The target is the carboxypeptidase regulatory-like domain-containing protein from Erysipelotrichaceae.

Target sequence: MVDIATGYLRIEAYNTDQQPVNDAQVNIYHTDMKAENMIYQTTTGADGRTEDIALDAPDISLSMMQSNERPYEQYHVEVIKETFDIEETRNVQVFPENGSTLHVELQPSMQDYQRRNIRILEDHKMWLAQVNFNA

Starting minibinder: GKLELPYDTENMSDDFKEMVEKMRDVVDDDEGSIGKIEEVAEEFEDDDDISPDAIINALFPFALYWKRKNQ

All structures here are computed, so every effect on binding is a prediction rather than a measurement.

## Round 1

What happens on changing the binder's proline 52 to glutamate and isoleucine 56 to glutamate? Both sit in helix 3, where Pro52 makes no lasting target contact and Ile56 rests against target Pro71.

The variant ranks better and becomes the parent, the design that further swaps build on. Glu52 stays free, while Glu56 lies against target His124 and Trp127. Binder Ala54 loses its backbone hydrogen bond to target Ser67. Glutamate may suit the polar histidine, though neither swap is tested alone.

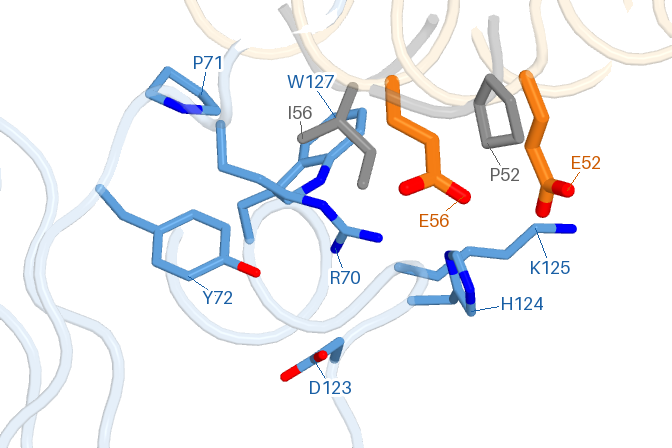
Isoleucine 56 and proline 52 to glutamate, with old side chains gray, new ones orange, and target residues including Pro71, His124 and Trp127 blue. Here and below, any dashes link polar atoms that lie close in one sampled model; the text follows the consensus of the predictions, so the two can differ.

## Round 2

Binder Pro6, in a loop, touches target Met64; Ile34 in helix 2 has no regular partner; and Arg68 in helix 3 forms a salt bridge and hydrogen bond with target Glu97. What follows from proline 6 to isoleucine, isoleucine 34 to asparagine and arginine 68 to asparagine?

This ranks far worse, and the parent stays. The binder cannot be placed reliably. Losing the charge pair is one plausible cause, but the other swaps could disturb the binder's fold.

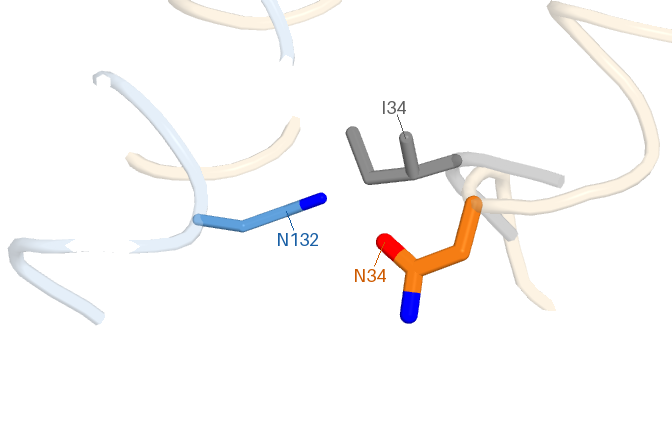
Isoleucine 34 to asparagine, overlaid on the parent's pose, with target Asn132.

## Round 3

How do tyrosine 7 to valine, asparagine 11 to aspartate and asparagine 57 to histidine fare together? In the binder's loop, Tyr7 contacts target Met64 and Asn11 grazes target Gln66. Asn57, in helix 3, hydrogen-bonds to target Ser63, Ser67 and Glu69 and touches Pro71.

They rank about level with the parent, which is kept. Val7 leaves target Met64, Asp11 still grazes Gln66, and His57 retains the Ser67 bond and Pro71 contact. Binder Leu3 and Phe16 now reach Met64, perhaps offsetting the losses.

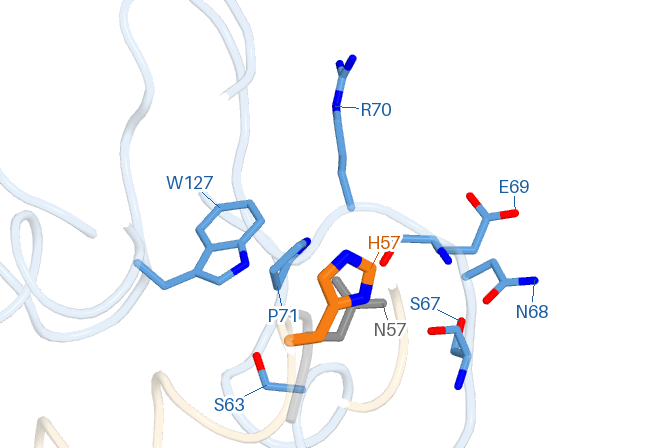
Asparagine 57 to histidine, with target Ser63, Ser67, Glu69 and Pro71.

## Round 4

Binder Leu64, in helix 3, only brushes target Ile60, Pro96, Glu97, Asn98 and Val131. What does leucine 64 to tyrosine do?

On its own, it ranks far worse and is dropped. No dependable binding arrangement emerges. Light contact need not mean spare room, and the rigid ring may be too bulky here.

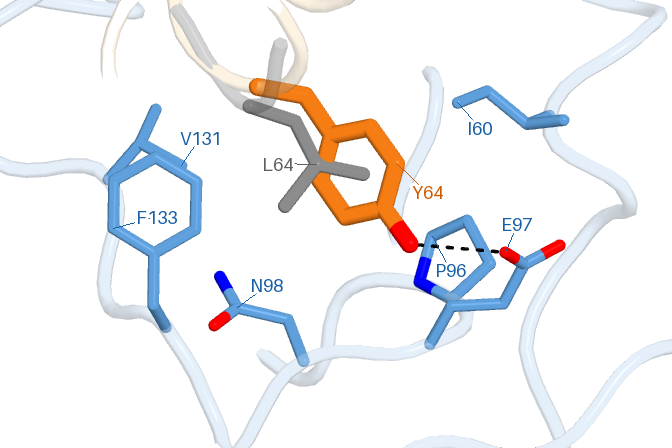
Leucine 64 to tyrosine, with target Ile60, Pro96, Glu97, Asn98, Val131 and Phe133.

## Round 5

What if leucine 64 to tyrosine, at that same lightly touching site, comes with phenylalanine 16 to leucine? Binder Phe16, in helix 1, leans on target Gln66.

The pair also ranks far worse, leaving the parent in place. Again the complex is uncertain; a smaller residue at 16 evidently does not rescue the tyrosine.

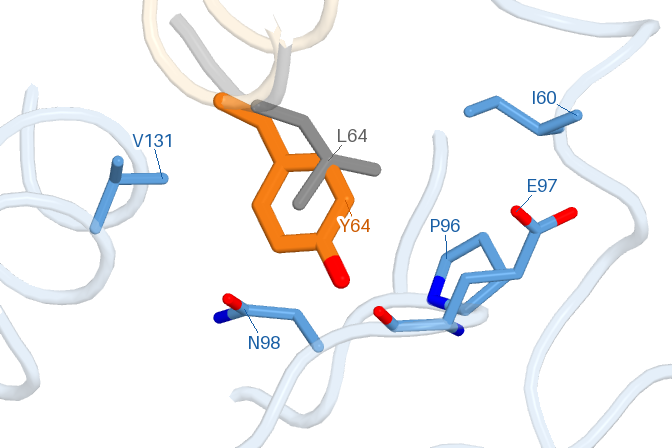
Leucine 64 to tyrosine, overlaid on the parent's pose, with target Ile60, Glu97 and Val131.

## Round 6

Binder Phe16 meets target Gln66, while in helix 3 Asp53 touches target Asn68 and Pro61 touches target Ile60, Ser63 and Met64. What comes of phenylalanine 16 to tyrosine, aspartate 53 to tyrosine and proline 61 to leucine?

The result ranks far better, and all three carry forward. Tyr53 spreads across target Asn68, Glu69, Arg70 and His124, while Tyr16 and Leu61 keep their predecessors' partners. Binder Glu52 reaches His124, and Ala54 regains its bond to target Ser67, though the binder's loop loses some contact with Met64. The broad ring at 53 probably adds useful packing, and replacing proline may steady the helix. Their shares cannot be separated.

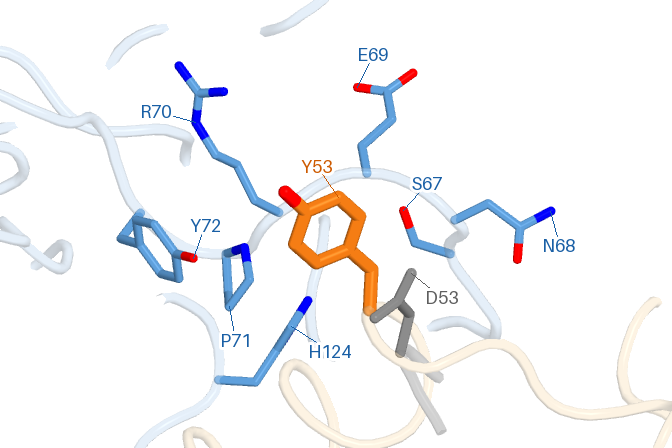
Aspartate 53 to tyrosine, with target Asn68, Glu69, Arg70 and His124.

## Round 7

Where do tyrosine 7 to phenylalanine, phenylalanine 60 to glutamine and leucine 64 to glutamate lead? Binder Tyr7 contacts target Met64; Phe60, in helix 3, nestles among target Ile60, Phe95, Pro96 and Trp127; and Leu64 skims target Ile60, Glu97 and Asn98.

The design ranks far worse and is set aside, with no trustworthy placement. Glutamine likely suits the hydrophobic patch poorly, and Glu64 could repel target Glu97.

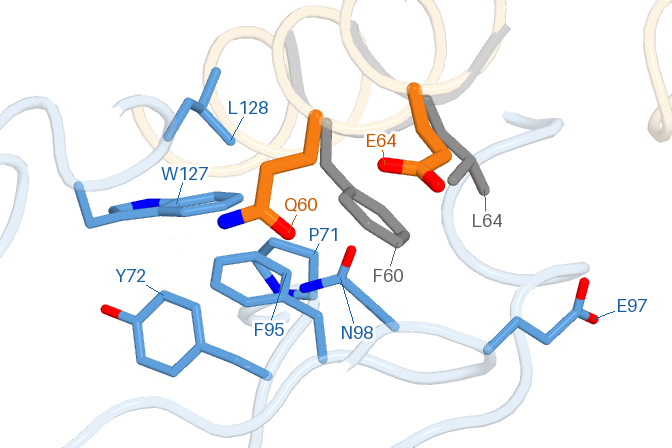
Phenylalanine 60 to glutamine and leucine 64 to glutamate, overlaid on the parent's pose, with target Phe95, Glu97 and Trp127.

## Round 8

The binder's loop residue Asn11 just reaches target Gln66. What is the effect of asparagine 11 to glycine?

The ranking hardly moves, so the parent stands. Glycine keeps the same faint contact, suggesting that this side chain contributes little.

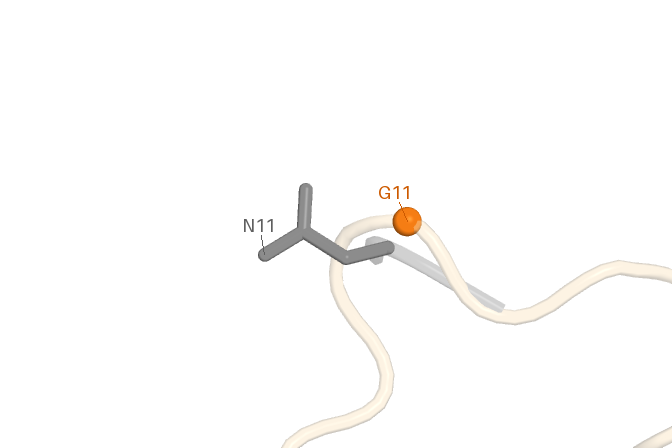
Asparagine 11 to glycine, with no target residue near enough to draw.

## Round 9

What about aspartate 30 to glutamate, at a binder loop position with no persistent target contact?

It ranks about the same and is not adopted. Glu30 keeps the charge and stays off the target. Contacts appear elsewhere, with target Met64 and Phe133, but bring no evident benefit.

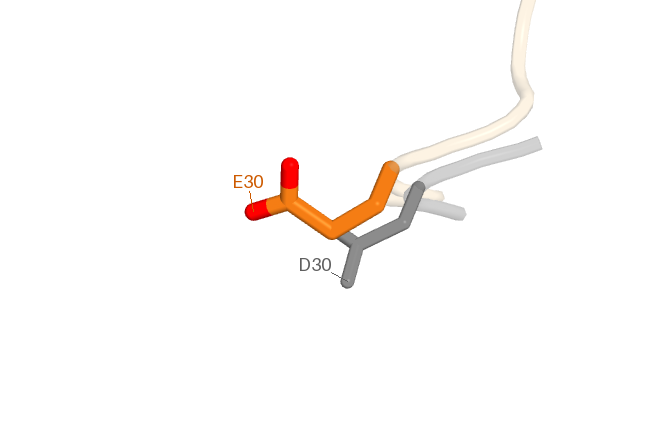
Aspartate 30 to glutamate, with no target residue in range.

## Round 10

In binder helix 2, Ile34 has no target partner and Glu38 grazes target Met126. Binder Glu56 touches target Pro71 and hydrogen-bonds to His124. How does the design respond to isoleucine 34 to serine, glutamate 38 to isoleucine and glutamate 56 to serine?

It ranks worse, and the parent remains. Neither new helix 2 residue engages the target. Ser56 keeps only Pro71, and binder Tyr53 also slips off His124. Serine is probably too short to reach the histidine, although changes within helix 2 may contribute.

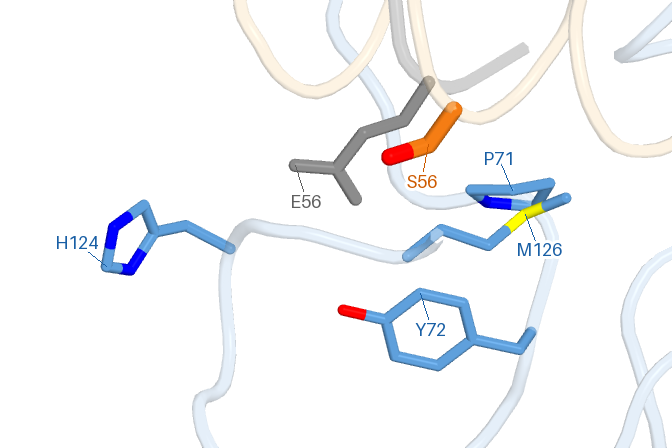
Glutamate 56 to serine, with target Pro71, His124 and Met126.

## Round 11

What results from tyrosine 7 to lysine, glutamate 38 to lysine and alanine 54 to aspartate? Binder Tyr7 touches target Met64, Glu38 brushes target Met126, and Ala54 in helix 3 shares a backbone hydrogen bond with target Ser67.

The trio ranks far worse and is discarded. Lys7 bonds to Met64 through the backbone, and Lys38 has no regular partner. Asp54 trades the Ser67 bond for bonds to target Gln66 and Asn68, while binder Tyr53 loses target His124. A larger, charged group at 54 may upset the close fit against this target loop.

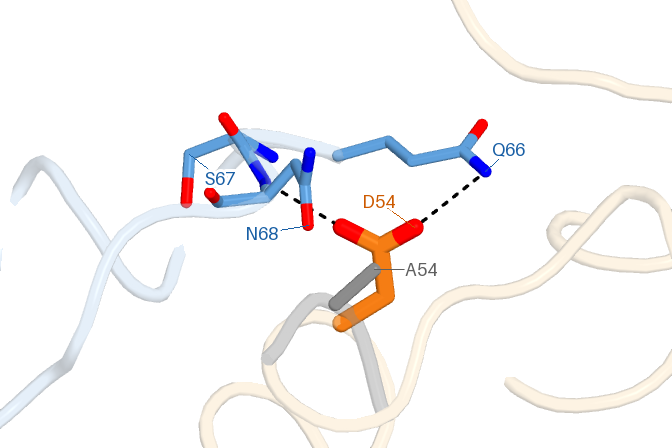
Alanine 54 to aspartate, with target Gln66, Ser67 and Asn68.

## Round 12

Binder Phe62 lies in helix 3 without a lasting target contact. What does phenylalanine 62 to alanine bring?

This swap ranks better and gives the new parent. Ala62 also stays off the target, but binder Pro6 and Asp8 recover their contacts with target Met64, and Glu56 reaches target Met126. Removing the ring may let the binder settle differently. The Met64 contacts also returned in round 9 without benefit, so they alone do not explain the gain.

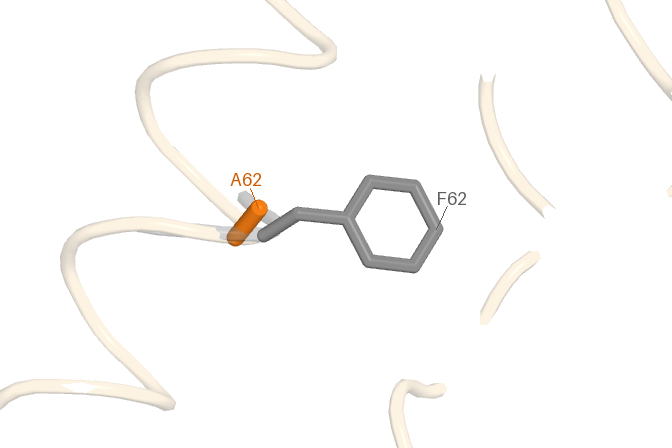
Phenylalanine 62 to alanine, with no target residue close enough to show.

## Round 13

How do tyrosine 53 to glutamine, lysine 67 to arginine and glutamine 71 to glutamate compare with the parent? Binder Tyr53 covers target Asn68, Glu69, Arg70 and His124. Lys67, in helix 3, bonds to the backbone of target Val131, and both it and the terminal Gln71 touch target Phe133.

They rank worse, and none is kept. Gln53 misses His124, and binder Glu56 loses its hydrogen bond there. Arg67 shifts to target Asn98 and Ala129, while Glu71 disengages. Reduced contact at either His124 or Phe133 could be responsible.

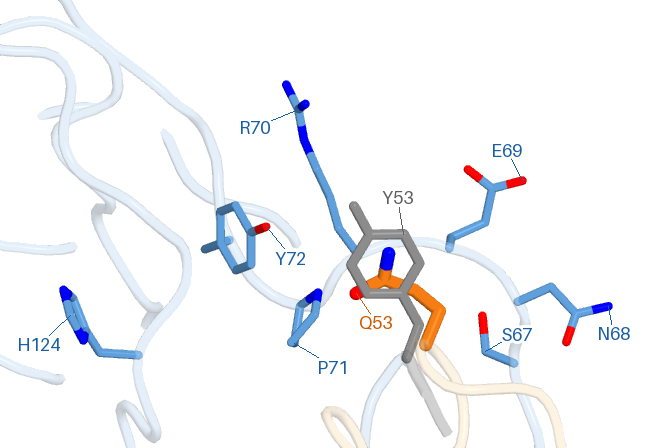
Tyrosine 53 to glutamine, with target Asn68, Glu69, Arg70 and His124.

## Round 14

Binder Pro6 rests on target Met64, and Tyr16 on target Gln66. What happens with proline 6 to isoleucine and tyrosine 16 to threonine?

Ranking far worse, the variant leaves the parent unchanged. Its position on the target is unresolved, as in round 2, which also had Ile6. Proline may shape the loop, or threonine may be a poor substitute for a large ring in helix 1.

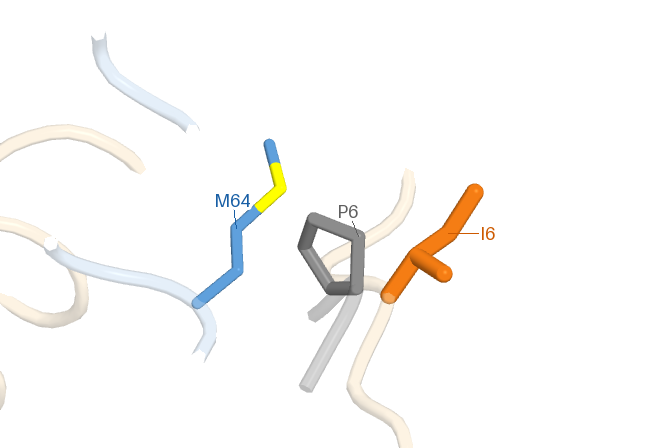
Proline 6 to isoleucine, overlaid on the parent's pose, with target Met64.

## Round 15

What do tyrosine 7 to arginine and glutamate 56 to proline do? Binder Tyr7 meets target Met64, while Glu56 lies against target Pro71 and Met126 and bonds to His124.

Together they rank far worse and are dropped. No reliable complex is predicted. Proline cannot supply glutamate's hydrogen bond and may distort helix 3, though Arg7 could share the blame.

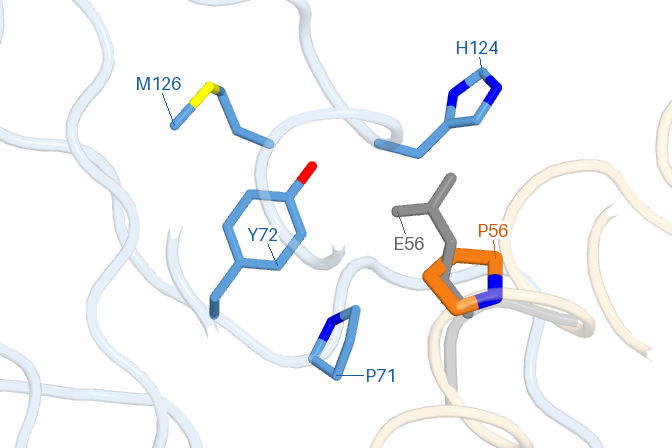
Glutamate 56 to proline, with target Pro71, His124 and Met126.

## Round 16

Binder Glu56 bonds to target His124, Leu64 and Lys67 touch target Phe133, and Lys67 also bonds to target Val131. What follows from glutamate 56 to glutamine, leucine 64 to glutamine and lysine 67 to arginine?

The combination ranks worse, so the parent holds. Gln56 bonds to the backbone of His124, Gln64 makes only glancing contacts, and Arg67 bonds to the backbones of target Leu128 and Val131. Neither Gln64 nor Arg67 covers Phe133. Binder Tyr53 also loses His124, and Ser13 a bond to target Gln66. The new hydrogen bonds apparently do not repay these losses.

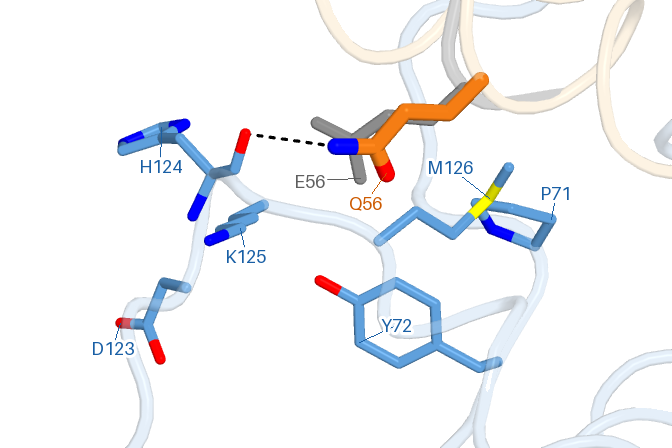
Glutamate 56 to glutamine, with target Pro71, His124 and Met126.

## Round 17

Binder Phe60 sits against target Ile60, Phe95 and Pro96. How does phenylalanine 60 to histidine fare?

This single swap ranks far worse and is rejected. His60 keeps Phe95 and Pro96, adding a bond to the latter's backbone, but loses target Ile60. Binder Glu52 and Tyr53 both leave target His124. The patch seems to need a hydrophobic ring more than a hydrogen bond, consistent with the glutamine in round 7.

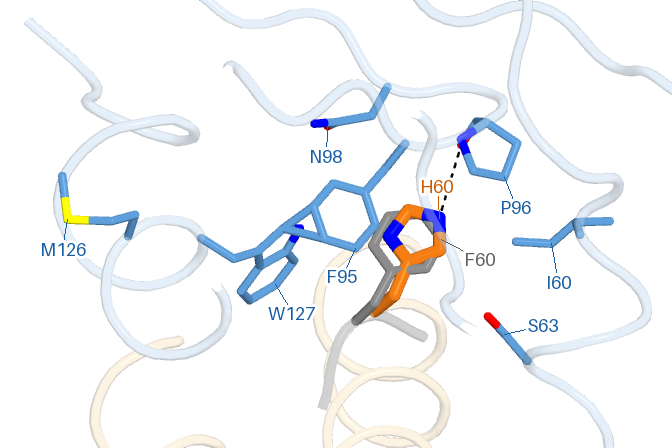
Phenylalanine 60 to histidine, with target Ile60, Phe95 and Pro96.

## What the target wants

The best design is the parent from round 12, which ranks far better than the start. It carries Tyr16, Glu52, Tyr53, Glu56, Leu61 and Ala62, and its interface is confidently predicted.

Final sequence: GKLELPYDTENMSDDYKEMVEKMRDVVDDDEGSIGKIEEVAEEFEDDDDISEYAIENALFLAALYWKRKNQ

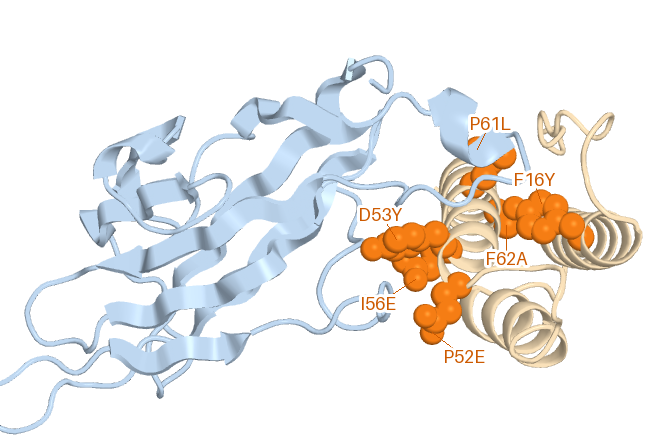
The final complex, with the target pale blue, the binder pale orange and side chains that differ from the start as orange spheres.

The predictions favor an interface carried mainly by binder helix 3, with phenylalanine at 60 against target Ile60, Phe95 and Pro96. They also favor a broad aromatic at 53 and glutamate at 56, both reaching target His124; every variant seen to lose the contact between position 53 and that histidine ranks worse. Small alanine at 54 and polar asparagine at 57 bond to the target's backbone, while leucine at 61 meets target Ile60 and Met64. Further along, binder Leu64 and Lys67 cover target Phe133, and Arg68 pairs with target Glu97.

Outside this helix, the favored binder keeps proline at 6 against target Met64 and an aromatic at 16 against target Gln66. Many of these preferences rest on combined swaps. The clearest predicted lessons come from single ones: avoid a polar ring at 60, avoid tyrosine's bulk at 64, and prefer alanine to phenylalanine at 62, even though that position makes no lasting contact with the target.